# A nanobody against a DUF2442 domain-containing protein

The target, a DUF2442 domain-containing protein from Acidimicrobiales: MDASRPPQAVEVQARQPFKLWIRFDDGVSGIVDLAEWSTRGVFTAWSDVSFFRTAHVRPYGAIAWGQDDALELDPTSMYMDLTGKSFEDLHPKPWPDLVS

The starting binder, a 122-residue nanobody (VHH): QVQLQESGGGLVQAGGSLRLSCAVSGSTSDDIIIDWYRQAPGKQRELVASLLLGIATYYADSVKGRFTITRDNAKNTVYLQMNSLKPEDTAVYYCHADIKESPDSPDEYHYWGQGTQVTVSS

Predicted structure:
């Protein structure tokens, strides 16, 4: 586990309706709910069950849908939501604490 | 009053780049989708890219790999970086915002900018 970078998604499973189960490389896992966005703009694409089921992890931990990865989800934002951690908790300052 | 103002359009040679800006004012909501649309003469307006802040992005197949939508740290300006421009990218580009004033409400408010012309010459 590289503590100097945000955890990366390593597995995703679509759970109807509008839910993803996500596992990160530090062992954290949880359910995120995308229903709030599923009626808005292009994100209504999530209402198509066949499309939603295409959710997959791309190299380096991005989560995407479709054969062309046209729609992508930010895994760091999902991790912060699941754990309550802040951006600063995931990106420690490199200077004084890394001198040794 | 929410207002959107586009800038950054112009004339550019094929293969060139432009960066469009959409300045957003008058909103305190965190629940915003920012879109870029484009419309060429005689054609239907089409969605080019969308940004659901901190959550998700979308790109139309015709621009994927060439265009990038981003937001500045102040969250007041959304950019569309357009690389490897082609004559078929010629259009008026519009910024659009979909804003919910309350996360529990079904009510969405839609705002449009006035557009900025992009012309790509061969």
């Amino acid at each position: 586990m590289d503590a100097s970078r945000p955890p990366q998604a390593v597995e995703v499973q679509a759970r109807q309706p509008f839910k993803l189960w996500i596992r990160f490389d530090d062992g954290v896992s949880g359910i995120v709910d995308l229903a709030e966005w599923s009626t808005r703009g292009v994100f209504t694409a999530w209402s198509d069950v066949s499309f939603f089921r295409t959710a997959h992890v791309r190299p380096y931990g991005a989560i995407a849908w479709g054969q062309d990865d046209a729609l992508e989800l930010d895994p760091t934002s999902m991790y912060m939501d699941l754990t309550g951690k802040s951006f600063e908790d995931l990106h420690p300052k490199p200077w004084p604490d890394l001198v040794s | 009053q929410v207002q959107l103002q586009e800038s950054g359009g112009g004339l550019v040679q094929a293969g060139g780049s432009l960066r469009l800006s959409c300045a957003v004012s008058g909103s305190t909501s965190d629940d915003i989708i920012i879109d870029w649309y484009r419309q060429a003469p005689g054609k239907q307006r089409e969605l080019v890219a969308s940004l659901l802040l901190g959550i998700a992005t979308y790109y139309a197949d015709s621009v994927k790999g060439r265009f990038t939508i981003t937001r500045d740290n102040a969250k007041n300006t959304v950019y569309l970086q357009m690389n490897s421009l082609k004559p078929e990218d010629t259009a008026v580009y519009y910024c659009h915002a979909d804003i919910k004033e309350s996360p529990d409400s079904p009510d969405e408010y839609h705002y449009w900018g006035q557009g900025t012309q992009v012309t790509v010459s061969s």

Numbering is sequential along each chain and follows no antibody scheme. All structures and outcomes here were computed, and no affinity was measured.

The site on the target combined helical residues (Trp37, Val42, Phe43, Ser77, Met78), a strand from Ala70 to Leu73, and loops bearing Arg40, Asp68, Asp69 and Asp74. The starting binder's CDR2 covered the hydrophobic helical residues and made backbone hydrogen bonds along the strand. Acidic side chains from CDR1 and CDR3 paired with the target's Arg40, while framework residues met Val42 and the Asp68–Asp69 loop.

Each variant was made from, and compared with, the best design so far, called the parent.

## 1. Ser50Ala

The Ser50Ala variant was predicted to lose much of its affinity for the target. Ser50, in the binder's CDR2, had rested against the target's Phe43, and with alanine the binder could not be placed reliably. Alanine lacks only the hydroxyl, so that group may have mattered, although the contacts did not show how.

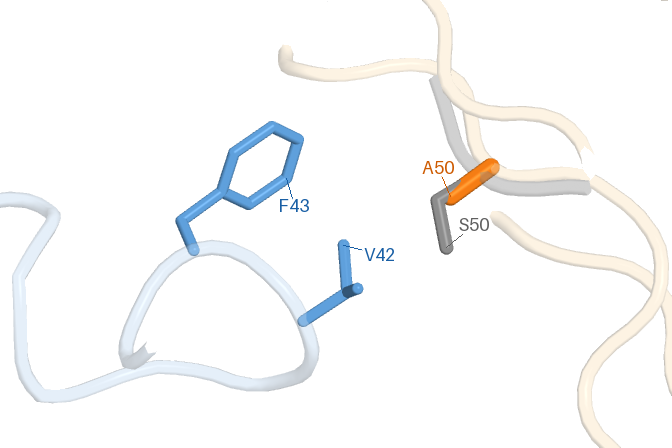
Ser50Ala laid onto the parent's pose near target Val42 and Phe43, with the old side chain gray, the new one orange and target residues blue. Each close-up shows one of several predicted models, with close polar atoms joined by dashes; the description keeps to bonds found in a majority of the models.

## 2. Asp31Arg

With the binder carrying Asp31Arg, its predicted affinity held about steady. In CDR1, aspartate had formed a salt bridge with the target's Arg40 but sat near the like-charged Glu36. Arginine instead paired with Glu36, leaned on Trp37 and made a hydrogen bond involving the backbone with Arg40. One set of polar contacts apparently replaced another, and the parent kept Asp31.

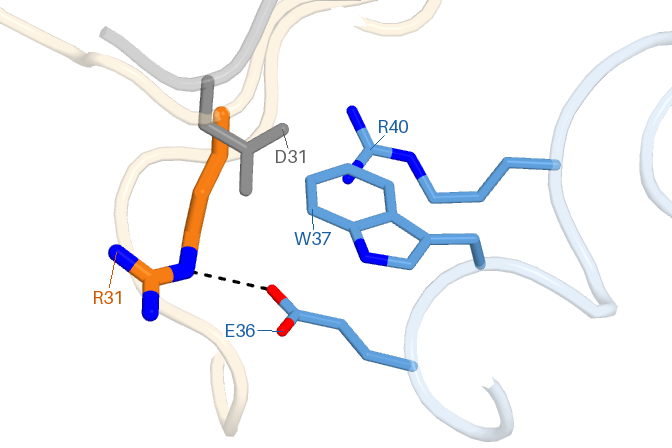
Asp31Arg with target Glu36, Trp37 and Arg40.

## 3. Tyr58Lys

Engineered into the parent, the Tyr58Lys mutation greatly loosened modelled binding. The CDR2 tyrosine had lain against the target's Val42 and Ala70, and the lysine variant had no dependable pose. A flexible, charged chain was probably a poor replacement for a broad ring on this nonpolar surface.

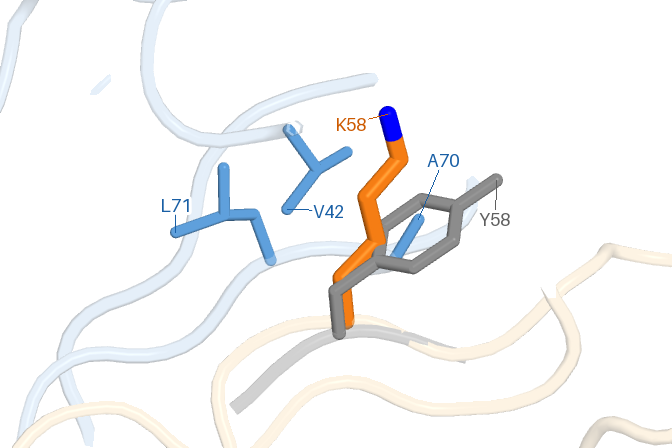
Tyr58Lys laid onto the parent's pose beside target Val42, Ala70 and Leu71.

## 4. Ser50Arg

The Ser50Arg variant was expected to bind far more weakly. Where serine had touched the target's Phe43, arginine left the binder's position uncertain. Bulk and charge beside that ring may have been unwelcome, but alanine had fared badly with neither, so the loss of serine itself was the simpler explanation.

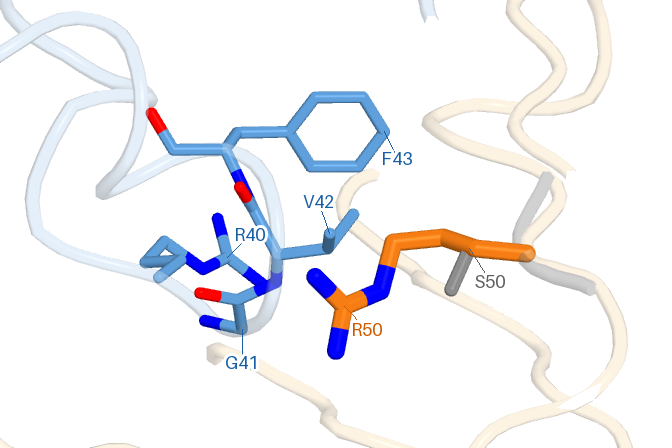
Ser50Arg laid onto the parent's pose near target Arg40, Gly41, Val42 and Phe43.

## 5. Leu52Ile

When the binder carried Leu52Ile, its computed affinity fell sharply. Both side chains at this CDR2 position touched the target's Trp37 and Phe43, so the contacts did not explain the drop. Isoleucine branches closer to the backbone and may have fitted the aromatic pair less well.

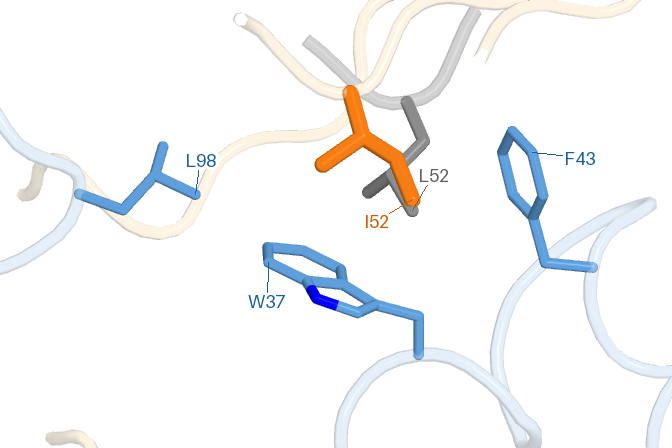
Leu52Ile with target Trp37, Phe43 and Leu98.

## 6. Ile33Ala

Introduced into the parent, Ile33Ala severely weakened predicted binding. The CDR1 isoleucine had nestled against the target's Arg40 and Phe43, whereas the alanine variant yielded no trustworthy complex. A methyl group was probably too short to cover the phenyl ring and the aliphatic part of the arginine.

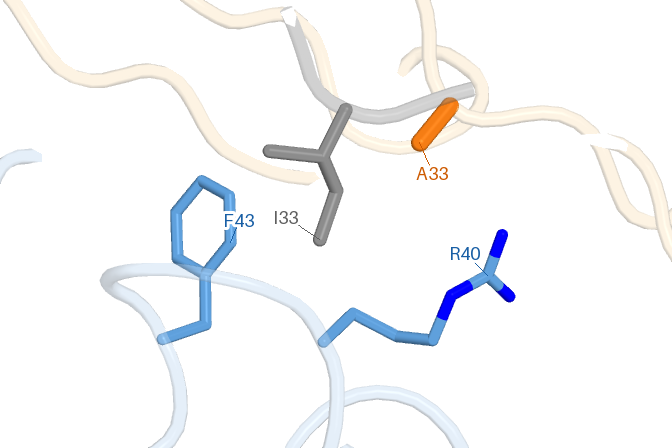
Ile33Ala with target Arg40 and Phe43.

## 7. Pro103Asn

The Pro103Asn variant was predicted to keep roughly the parent's affinity. Neither residue at this CDR3 position made a lasting contact with the target, which probably explained why exchanging a rigid proline for a polar residue mattered little. The parent retained Pro103.

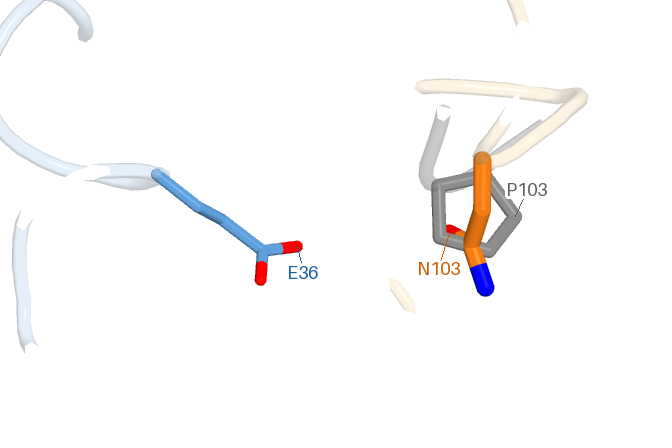
Pro103Asn with target Glu36.

## 8. Ser50Leu

With Ser50Leu in the binder, modelled affinity fell steeply. Leucine might seem a natural partner for the target's Phe43, which serine had touched, yet no convincing pose emerged. Small, charged and hydrophobic replacements had now all fared badly, suggesting a need for serine's combination of small size and a hydroxyl.

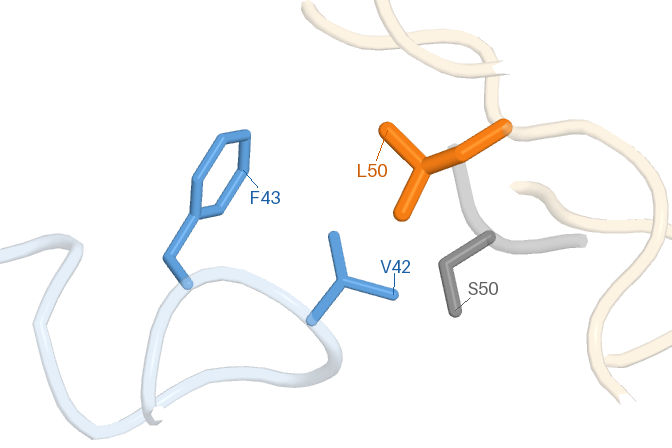
Ser50Leu near target Val42 and Phe43.

## 9. Tyr59Trp

Built into the parent, the Tyr59Trp mutation greatly loosened computed binding. Tyr59 in CDR2 had shared a backbone-to-backbone hydrogen bond with the target's Ala70, and the tryptophan variant could not be positioned with confidence. Tryptophan has the same backbone groups, so the effect was probably indirect, perhaps through the way the side chain supported the binder's strand.

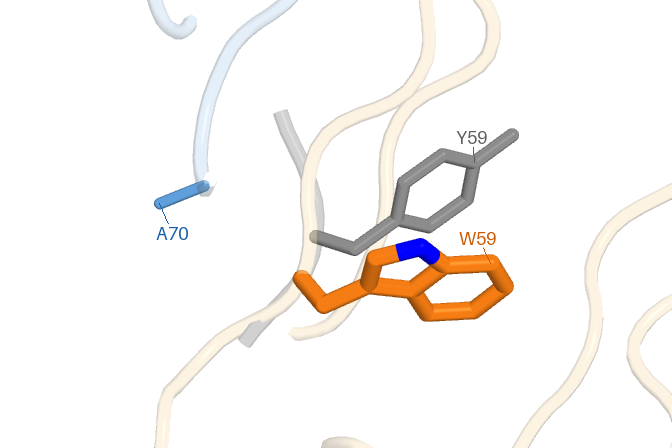
Tyr59Trp with target Ala70.

## 10. Ile33Leu

The Ile33Leu variant was predicted to gain affinity for the target. Leucine lay against the target's Arg40 and Phe43, as isoleucine had, and the binder's Asp31 no longer sat close to the target's Glu36. A better-fitting branch or relief of that repulsion could have been responsible. Together with the alanine result, this suggested that the position needed hydrophobic bulk and was sensitive to its shape. This variant became the parent.

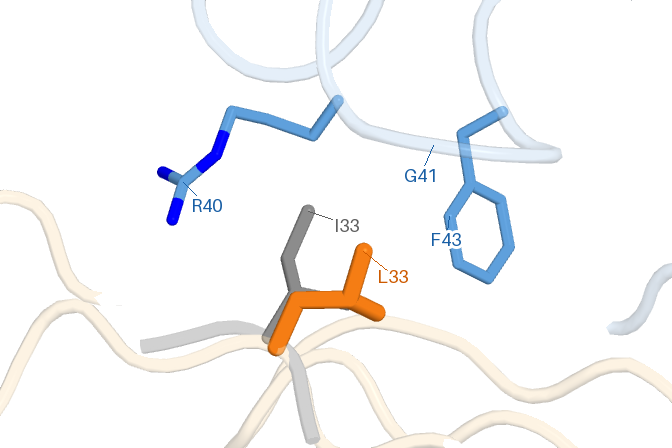
Ile33Leu with target Arg40, Gly41 and Phe43.

## 11. Ile55Phe

Once the binder carried Ile55Phe, its expected affinity fell. In the parent, this CDR2 isoleucine touched the target's Trp37 and shared a backbone hydrogen bond with Asp74. Phenylalanine kept both and also reached Leu73, Ser77 and Met78, but the binder's Gly54 lost its backbone hydrogen bond to Ser77. The ring may have crowded the loop, and the wider contact brought no net benefit.

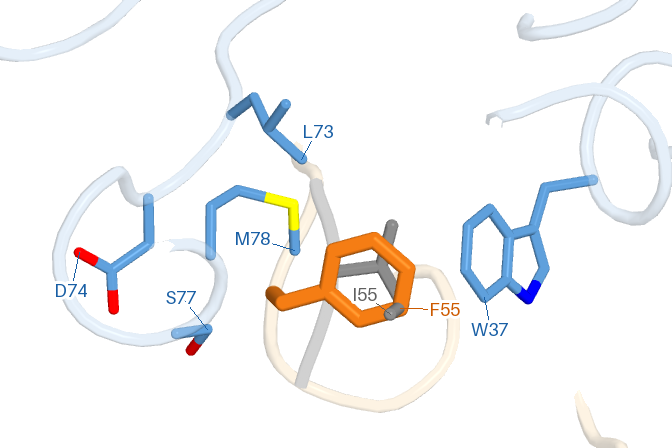
Ile55Phe with target Trp37, Leu73, Asp74, Ser77 and Met78.

## 12. Asp98Tyr

Placed in the parent, the Asp98Tyr mutation drastically weakened modelled binding. The CDR3 aspartate had held the target's Arg40 through a salt bridge and a hydrogen bond involving the backbone. With tyrosine, no reliable arrangement was found. Replacing a compact counter-charge with a large neutral ring probably removed an anchor.

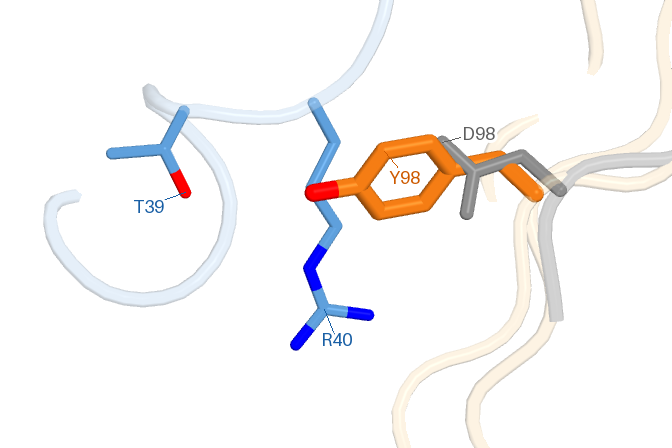
Asp98Tyr with target Thr39 and Arg40.

## 13. Tyr58Ile

The Tyr58Ile variant was computed to lose much of the parent's affinity. By now the binder's Tyr58 spanned the target's Val42, Ala70 and Leu71, and isoleucine left the pose unresolved. Since a nonpolar residue had fared badly just as lysine had, charge alone was unlikely to explain the sensitivity here.

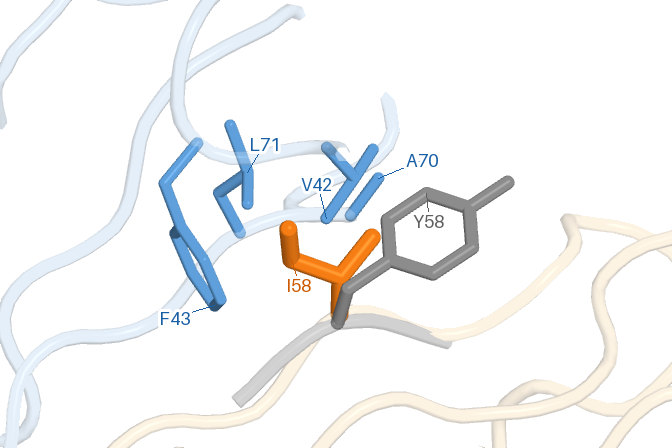
Tyr58Ile laid onto the parent's pose beside target Val42, Phe43, Ala70 and Leu71.

## 14. Tyr58Leu

With the binder carrying Tyr58Leu, predicted affinity dropped far below the parent's. Tyrosine's coverage of the target's Val42, Ala70 and Leu71 again gave way to an uncertain complex. Moving the branch point did not help, and all the replacements were consistent with a need for the ring's flat shape and reach. No other aromatic residue was tried here.

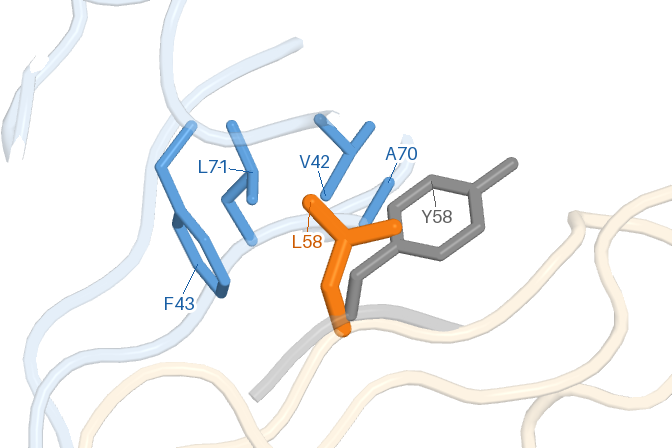
Tyr58Leu laid onto the parent's pose beside target Val42, Phe43, Ala70 and Leu71.

## 15. Leu53Lys

Engineered into the parent, the Leu53Lys mutation tightened predicted binding. The CDR2 leucine had made no consistent contact, whereas lysine lay against the target's Trp37. Its long chain can cover an indole face while leaving the charge near water, which may explain the gain.

The binder's neighbouring contacts also shifted: Leu52 reached the target's Arg40, Ile55 met Ser77, and Ala56 gained Trp37 while losing Leu73. The hydrogen bond from the binder's Gly54 to Ser77 disappeared, so its loss alone was unlikely to account for the Ile55Phe result. The new parent carried Ile33Leu + Leu53Lys.

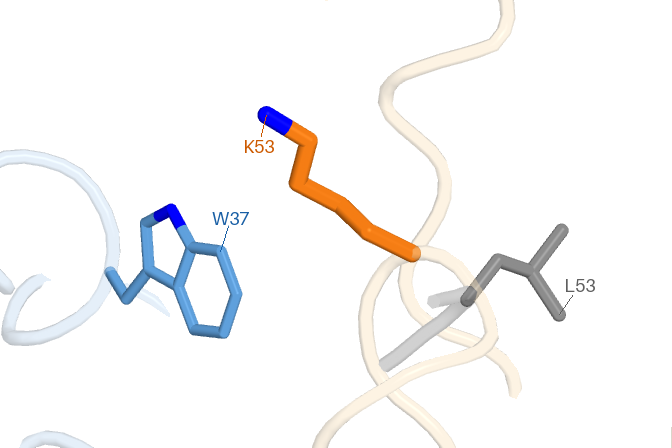
Leu53Lys with target Trp37.

## 16. Tyr59Arg

The Tyr59Arg variant was predicted to suffer a large loss of affinity. Tyrosine's backbone hydrogen bond with the target's Ala70 gave way to a glancing contact. Farther along the binder's CDR2, Ile55 lost the target's Ser77 and Ala56 lost Trp37. As with tryptophan, this suggested that the tyrosine side chain helped hold the strand in its binding position.

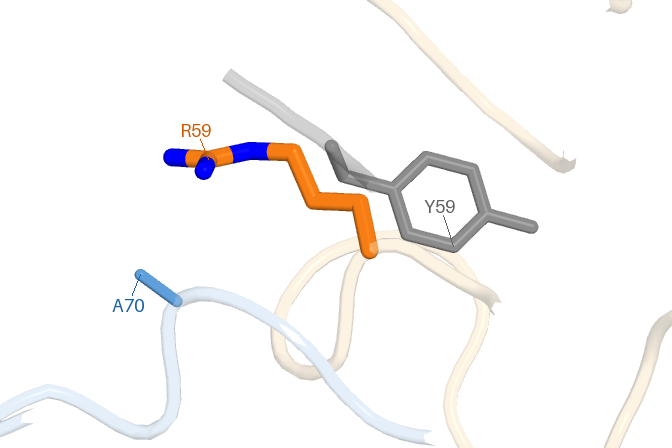
Tyr59Arg with target Ala70.

## 17. Leu52Ile

When the updated parent carried Leu52Ile, its modelled affinity fell. Isoleucine retained leucine's contacts with the target's Trp37, Arg40 and Phe43. Elsewhere, the binder's Ile55 gained Met78, but Ala56 lost Trp37 and Lys100 lost Arg40. The penalty was smaller than on the starting design, yet both results pointed to a preference for leucine's shape.

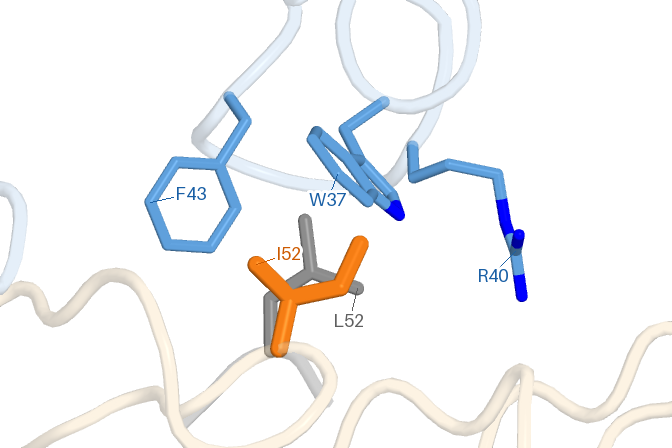
Leu52Ile with target Trp37, Arg40 and Phe43.

## 18. Asp31Ile

Introduced into the parent, Asp31Ile loosened computed binding. Aspartate's salt bridge with the target's Arg40 vanished, and isoleucine found no stable partner. The binder's Leu33 also lost Arg40, Asp98 lost its backbone hydrogen bond with that residue, and Ala56 lost Trp37. New contacts from the binder's Ile32, Leu52 and Ile55 to Arg40, Trp46 and Met78, respectively, evidently did not compensate. Since arginine had been tolerated on the starting design, the position seemed to want a side chain able to form a salt bridge, of either charge.

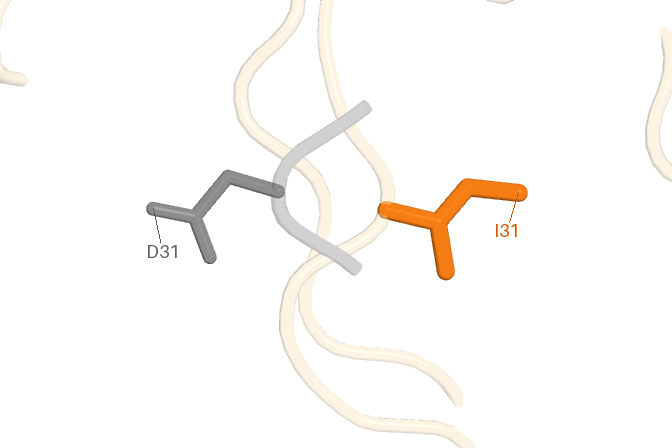
Asp31Ile, with the parent laid onto the variant's pose and no target residue near enough to be drawn.

## The best design and what the target wants

The best design was Ile33Leu + Leu53Lys, with a confidently modelled interface and far better predicted binding than the starting nanobody.

Its sequence: QVQLQESGGGLVQAGGSLRLSCAVSGSTSDDILIDWYRQAPGKQRELVASLLKGIATYYADSVKGRFTITRDNAKNTVYLQMNSLKPEDTAVYYCHADIKESPDSPDEYHYWGQGTQVTVSS

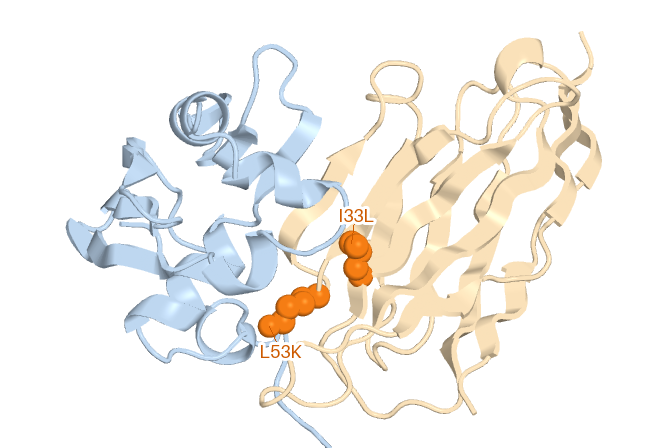
The final complex, with the target pale blue, the binder pale orange and the side chains that differ from the start as orange spheres.

The predictions favored closely fitted side chains over the target's Trp37 and Phe43. On the binder, that meant leucine rather than isoleucine at 33 and 52, isoleucine rather than phenylalanine at 55, and lysine at 53 to reach Trp37. Ser50 was also preferred to every replacement tried, even though its contact with Phe43 was not evident in the final model.

Along the target's Ala70–Asp74 stretch, the models favored backbone pairing through the binder's Ile55, Thr57 and Tyr59, with Tyr58 covering Val42, Ala70 and Leu71. Neither tyrosine tolerated the substitutions tested. Around the target's Arg40, they favored the binder's Asp98 and a charged residue at 31. The binder's Glu108 also paired with Arg40 but was never varied, and its Asp61 remained an untested like charge near the target's Asp68.

The predictions argued against shrinking binder position 33, enlarging 55, replacing Ser50 or either CDR2 tyrosine, and trading the acids around Arg40 for bulky neutral residues. They favored shape and charge matching over simply adding hydrophobic contact.